The target is L-2,4-diaminobutyric acid acetyltransferase from Bacilli.

Target sequence: MTEDVKNYQFDVPEKTDGAAAYELIEEIPILDLNSSYSYLLWCEFFNETSVVVKDGEDTVGFISGFIKPASPDTLFIWQVAVAESERGQGLATRMIDHILERRVCRDVEYIEATVSPSNKPSQKLFKGFAKKKQVPCDTSVCFDEDDFPGEENDHEQENKFRIGPLK

Starting binder: SYADFQRRLLELLQEMRADLANSEYPKMTEKQRAEYLAAYDRLIAKAKNGEIGYVDALEPSFMADRIEKHR

In silico complex, binder last:
């Protein structure tokens, strides 16, 4: 299947994309809608490891991510959002590839994410990405809420996906 | 540059703190509000002292997300 007739633009987000990311995620019930300040922070300070997808003036895709400070070969993906109307176009995989092609990711060999057990689409996304890349996808239970700064009440069980090595 | 990063993060932290102080959060206890305000004060002090790095911008993002759940 080739591209949709739509013209998708993949870009590094700017601060002004934070509001559009918020509005996109607001329309996706399975995703937690975070603070509007959170999306501004992602788009301004972690923009080189994040991506926005536009179809004309509409924001239809967003990924927030960062390179782990203690493990700089690892890109951590925080949220993946694709507008429901744009599902089935491979946008999530294309967004991840767009991030990985950036100079700041030149030494990245692994992708990690934590996904709640109830978020089946994201689980399928990461497993499918690993299968397409023909690389391992290790899944483990994450209990250490202190691995992320600022998390206070995050003792809910999450599944950690670790994909790689990509090279 | 680091100076640009420091200035921009400090400005945003101060805005986020003011918003918390001035907004209604019916699901937030007085103790939780005080703890969040103290955490912002700690981050603001780190930013002013040049002790804050790029990874430290993760903490205010996650904290803002927790605070929002109390609205």

All structures here are computed models of binder and target together, and all binding outcomes are predictions rather than measurements.

The first design carries R8M. In the binder's first helix, R8 lies against the target's E44 and F45 and forms a salt bridge with E44. Following R8M, the modelled complex shows impaired binding. The variant cannot be placed reliably on the target, so its contacts are unknown, but losing the charge pair is a likely cost. The starting binder remains the incumbent, the best design so far.

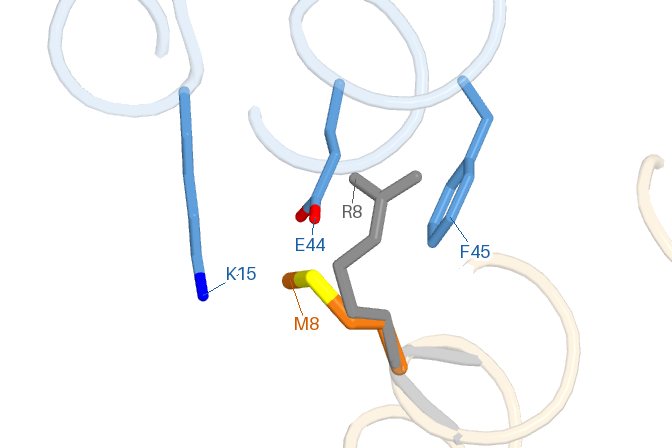
R8M overlaid on the earlier pose, with the old side chain in gray, the new one in orange, and target residues K15, E44 and F45 in blue. Dashes in these pictures mark polar contacts in a single prediction; the text counts only contacts that most of the models share.

Further along helix 1, D19I replaces an aspartate that touches target Y37. Predicted affinity declines from the incumbent's, and D19 stays. Again there is no trustworthy pose to inspect. Isoleucine branches close to the backbone and may fit this spot awkwardly, but that is only a guess.

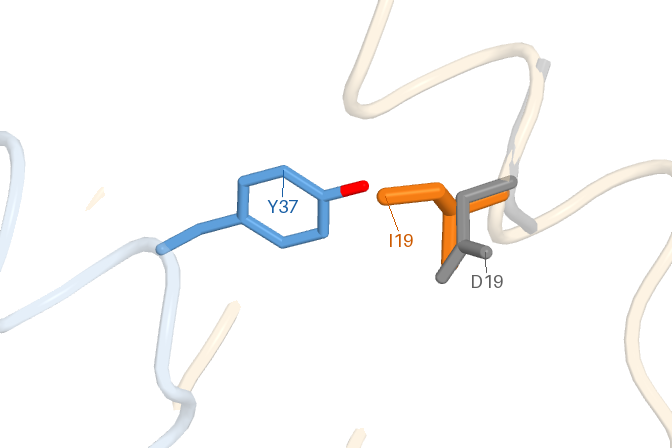
D19I overlaid on the earlier pose, beside target Y37.

S61L changes a helix 3 serine that hydrogen-bonds to target S38 and W42 and touches L41. For this binder, S61L is predicted to help binding, and it is carried forward. Leucine nestles among the target's S38, L41, W42 and F46. Filling this largely hydrophobic pocket seems to be worth more than the serine's hydrogen bonds. Nearby contacts also rearrange, with binder D65 losing its hydrogen bond to the backbone of target S35.

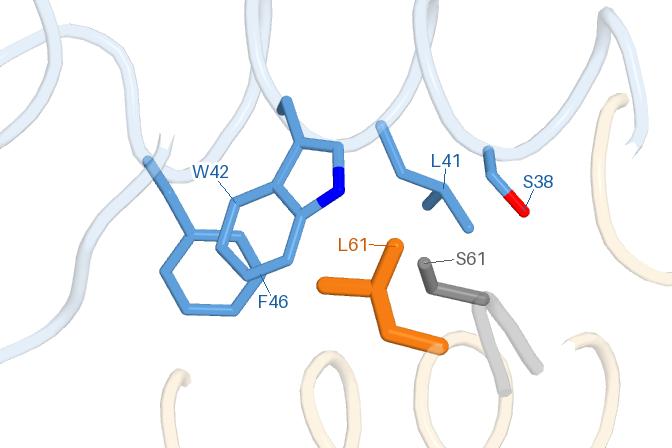
S61L among target residues S38, L41, W42 and F46.

R8Y puts an aromatic ring in place of the arginine that pairs with target E44 and leans on F45. With this mutation, the complex shows weaker predicted binding, so R8 stays. Tyrosine reaches the target's K15, E44 and F45 but cannot form the salt bridge, and binder R66 loses touch with target E151. Both methionine and tyrosine fall short here, which suggests that the positive charge matters.

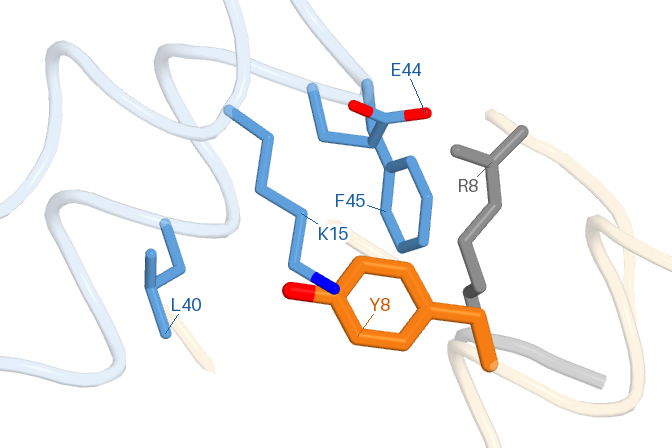
R8Y with target residues K15, L40, E44 and F45.

K31E reverses a charge on helix 2, at a position with no lasting target contact. Computed affinity shows no real departure from the incumbent, which is retained. The glutamate does not engage the target either, probably explaining why its charge matters so little.

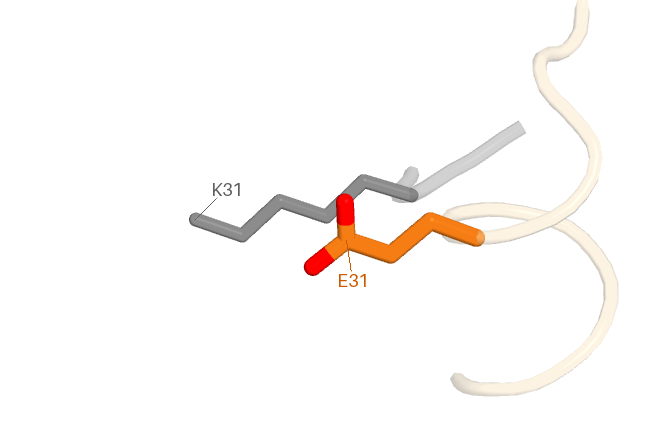
K31E, with no target residue near enough to draw.

Back on helix 3, D65I replaces an aspartate that, in the incumbent, hydrogen-bonds to target N34 and rests against W78. Following D65I, the modelled complex shows greatly improved binding, and the mutation joins S61L. Isoleucine contacts the target's N34, S38 and W78, while binder F62 gains contact with target W42. A charged group is costly to pull out of water, so a nonpolar side chain is probably a much better neighbor for the W78 ring.

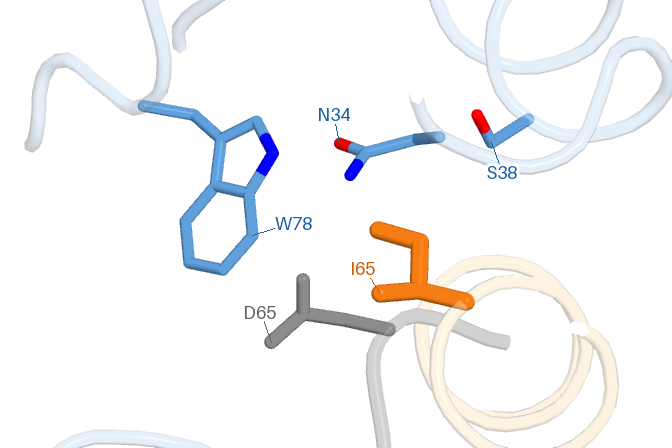
D65I with target residues N34, S38 and W78.

A57Y enlarges a helix 3 alanine that sits against target F45 and F46. The mutation is expected to hinder binding and is dropped. Tyrosine touches the same phenylalanines, but the binder's R8 and L12 both lose contact with target F45. The rigid ring may crowd that surface, at a cost that contacts gained elsewhere do not repay.

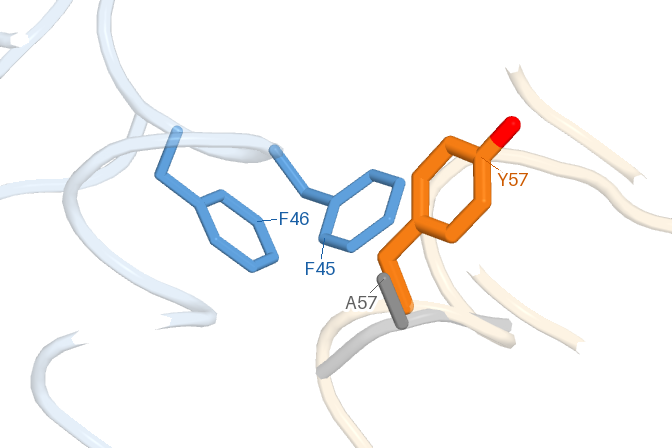
A57Y beside target F45 and F46.

A turn earlier in the same helix, Y54L swaps out a tyrosine that touches target F46. Predicted affinity is about level with the incumbent's, so Y54 remains. Leucine contacts target F45 instead, while binder A57 lets go of it. This looks like an even trade between hydrophobic contacts.

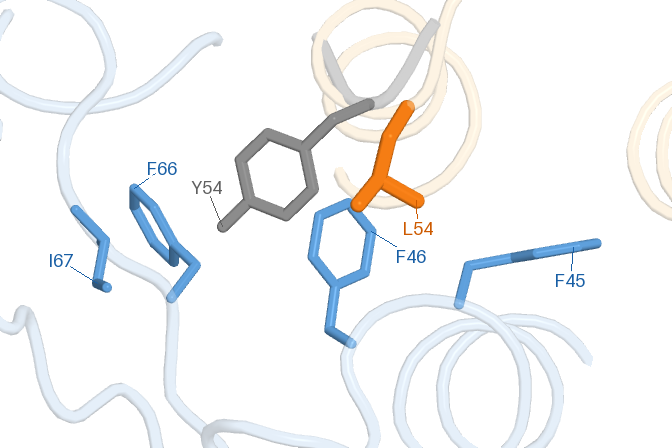
Y54L with target residues F45, F46, F66 and I67.

F62L shrinks a helix 3 phenylalanine surrounded by the target's W42, F66, W78 and P149. Following F62L, the complex shows impaired binding in the model, and F62 is kept. Of those partners, leucine holds on to only W78. Being hydrophobic is apparently not enough here, and it may take the broad ring to span this aromatic pocket.

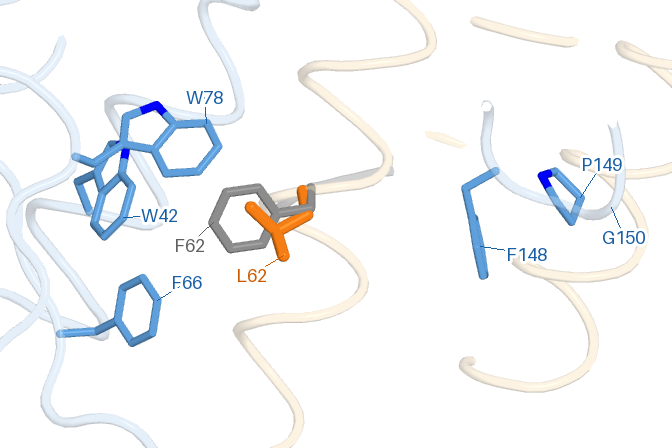
F62L with target residues W42, F66, W78, F148, P149 and G150.

The next design combines F5M+L9M+P60V. On helix 1, F5 and L9 both touch target F45, while P60 on helix 3 only grazes target L41. Together the mutations are predicted to help binding, and all three enter the incumbent. M5 keeps the contact with F45, M9 reaches both L41 and F45, and V60 settles against L41. Flexible methionines may mold better to this surface, and removing a proline may steady helix 3. None is tested alone, so the credit belongs to the set.

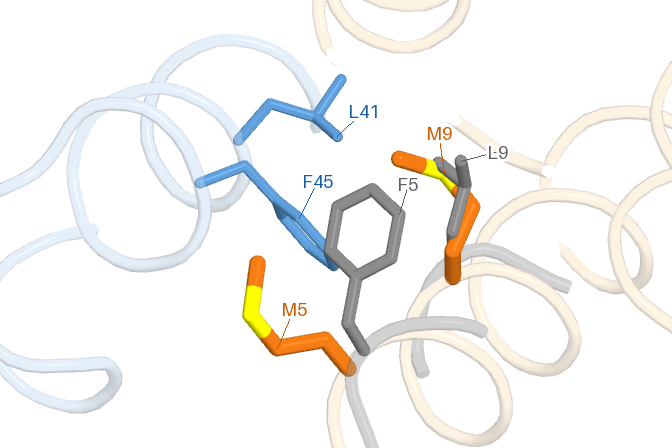
L9M and F5M with target residues L41 and F45.

Y54F removes the hydroxyl from a binder tyrosine that now touches target F46 and P69 and hydrogen-bonds to the backbone of I67. Computed affinity is essentially unchanged, and the incumbent stands. Phenylalanine preserves the contacts with F46 and P69 without the hydrogen bond, which suggests that this bond adds little.

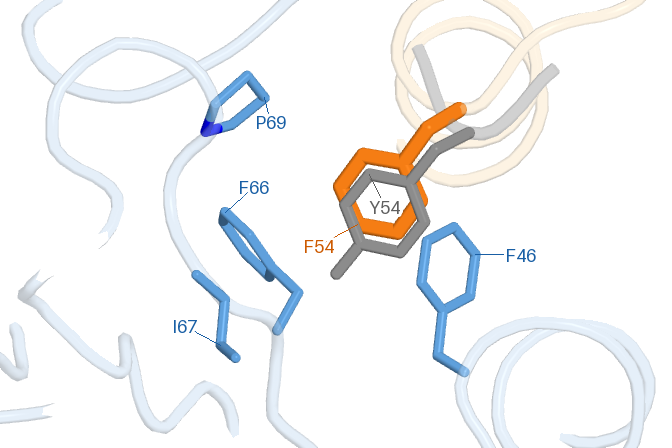
Y54F with target residues F46, F66, I67 and P69.

A57M lengthens the helix 3 alanine, whose partner at this stage is target F46. After this mutation, the modelled complex binds about as well as before, so A57 stays. Methionine touches both F45 and F46 on the target, to no evident advantage. Set beside A57Y, this hints that the site accommodates a flexible chain more easily than a bulky ring, although the two were tried on different incumbents.

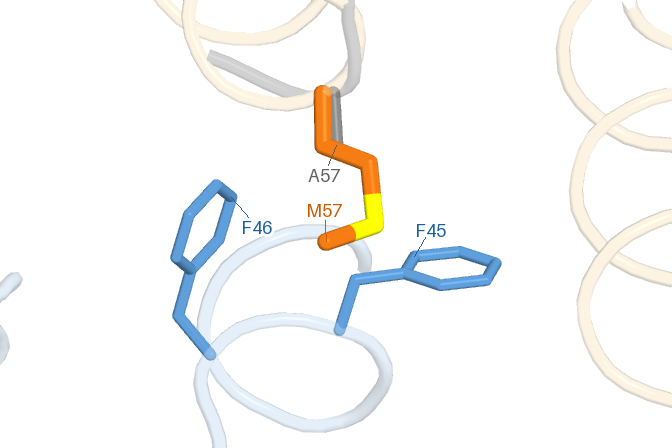
A57M beside target F45 and F46.

L61F introduces a ring where the binder's leucine sits among target S38, L41, W42 and F46. For this binder, L61F is predicted to hinder binding severely, and it is discarded. Phenylalanine gains the target's W78 but loses F46. Its neighbors are affected too, as binder F62 parts from target W42 and binder I65 from target S38. The pocket seems to have a preferred size, which serine underfills and phenylalanine exceeds.

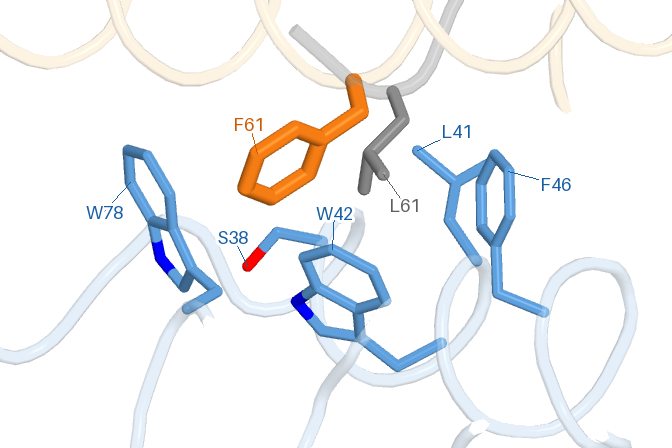
L61F among target residues S38, L41, W42, F46 and W78.

On helix 1, M16K gives a positive charge to a position where methionine lies against target Y37. Predicted affinity falls far below the incumbent's, so M16 is retained. Lysine still touches Y37, but binder D19 no longer does, and the binder's M9 and V60 both lose target L41. A plausible reading is that a partly buried charge unsettles the packing of both contact helices.

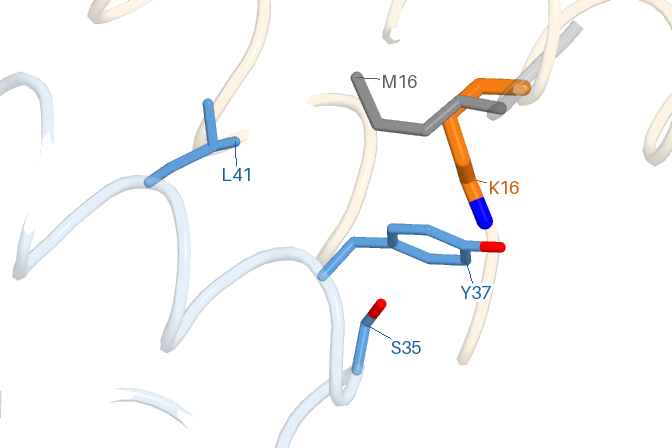
M16K with target residues S35, Y37 and L41.

L58V shortens a helix 3 leucine that contacts target F46, F66 and P69. Following L58V, the complex shows about the same predicted binding, and the incumbent keeps its leucine. Valine still reaches F46 and F66 but not P69, so that contact appears dispensable at this position.

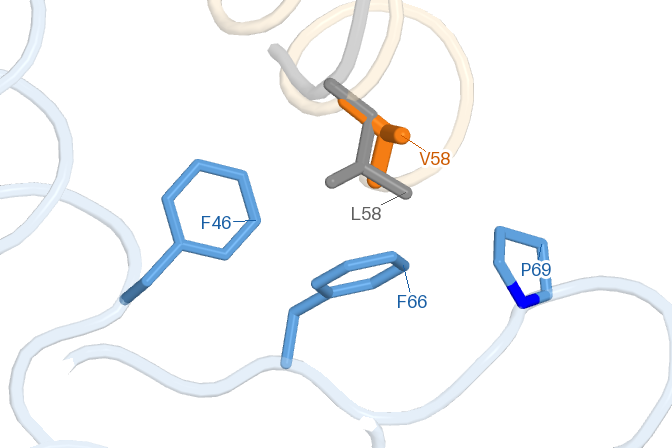
L58V with target residues F46, F66 and P69.

R8P+M9Q+E15L alters helix 1 in three places. R8 forms its salt bridge with target E44, touches F45 and lies against the similarly charged K15. M9 contacts target L41 and F45, and E15 rests on target Y37. The combination is expected to hinder binding badly and is not kept. The binder shifts on the target, with P8 touching F45, Q9 hydrogen-bonding to E44, and L15 meeting Y37. A proline within the helix, the missing salt bridge and the lost hydrophobic packing at position 9 could all contribute, but this design cannot separate the effects of its mutations.

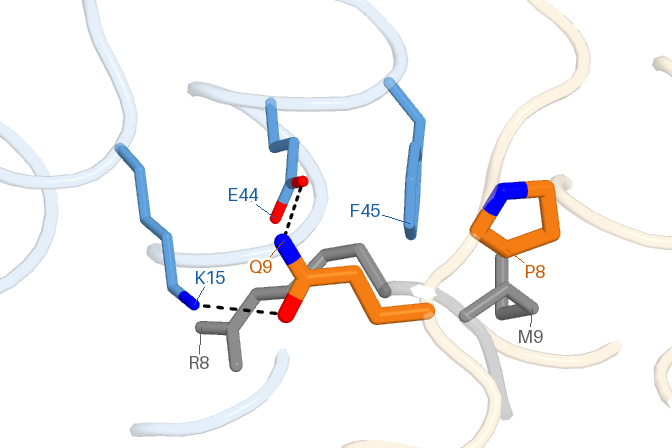
R8P and M9Q with target K15, E44 and F45, with the old binder overlaid on the new pose.

L12Y enlarges a helix 1 leucine that only brushes the target's Y37, L40, L41, E44 and F45. Computed affinity shows no clear departure from the incumbent, and L12 stays. Tyrosine makes fuller contact with L40, L41, E44 and F45 and adds a hydrogen bond to E44. The contacts do not explain why this brings no gain.

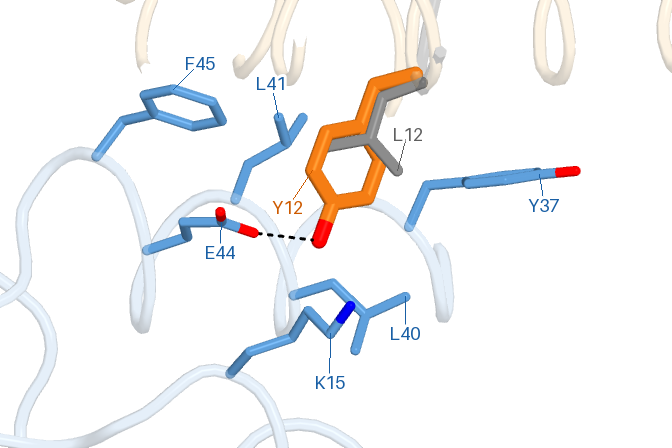
L12Y with target residues K15, Y37, L40, L41, E44 and F45.

The best design overall is the incumbent carrying F5M+L9M+P60V+S61L+D65I. Its interface is modelled with confidence, and it is predicted to bind far better than the starting binder.

Final binder: SYADMQRRMLELLQEMRADLANSEYPKMTEKQRAEYLAAYDRLIAKAKNGEIGYVDALEVLFMAIRIEKHR

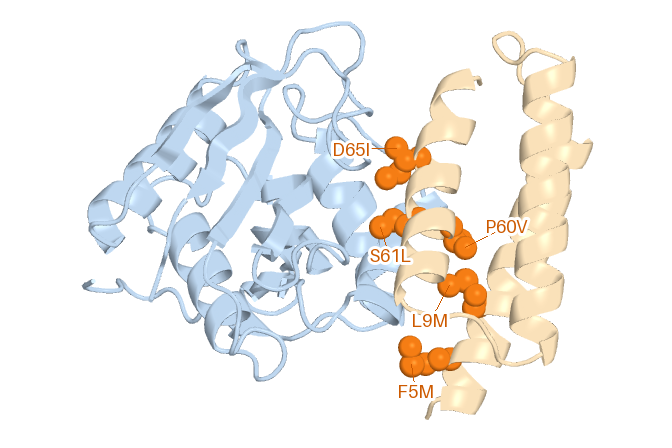
The whole final complex, with the target in pale blue, the binder in pale orange, and side chains that differ from the start as orange spheres.

Against this target, the predictions favor well-fitted hydrophobic side chains along binder helix 3. They prefer leucine at 61, against target L41, W42 and F46, and phenylalanine at 62, spanning W42, F66 and W78. At 65, beside target W78, they strongly prefer isoleucine to aspartate. On helix 1, they favor arginine at 8 to pair with target E44, along with methionine at 16 and aspartate at 19 against Y37. Methionines at 5 and 9 with valine at 60 are favored as a group, covering target L41 and F45.

Other binder positions look more forgiving. Tyrosine at 12, glutamate at 31, leucine or phenylalanine at 54, methionine at 57 and valine at 58 each leave predicted binding about the same. The changes to avoid are a bulky ring at 57 or 61, a smaller side chain at 62, lysine at 16, isoleucine at 19 and loss of the charge at 8. In these models, added hydrophobic surface pays off where its shape suits the site and the salt bridge to target E44 is preserved.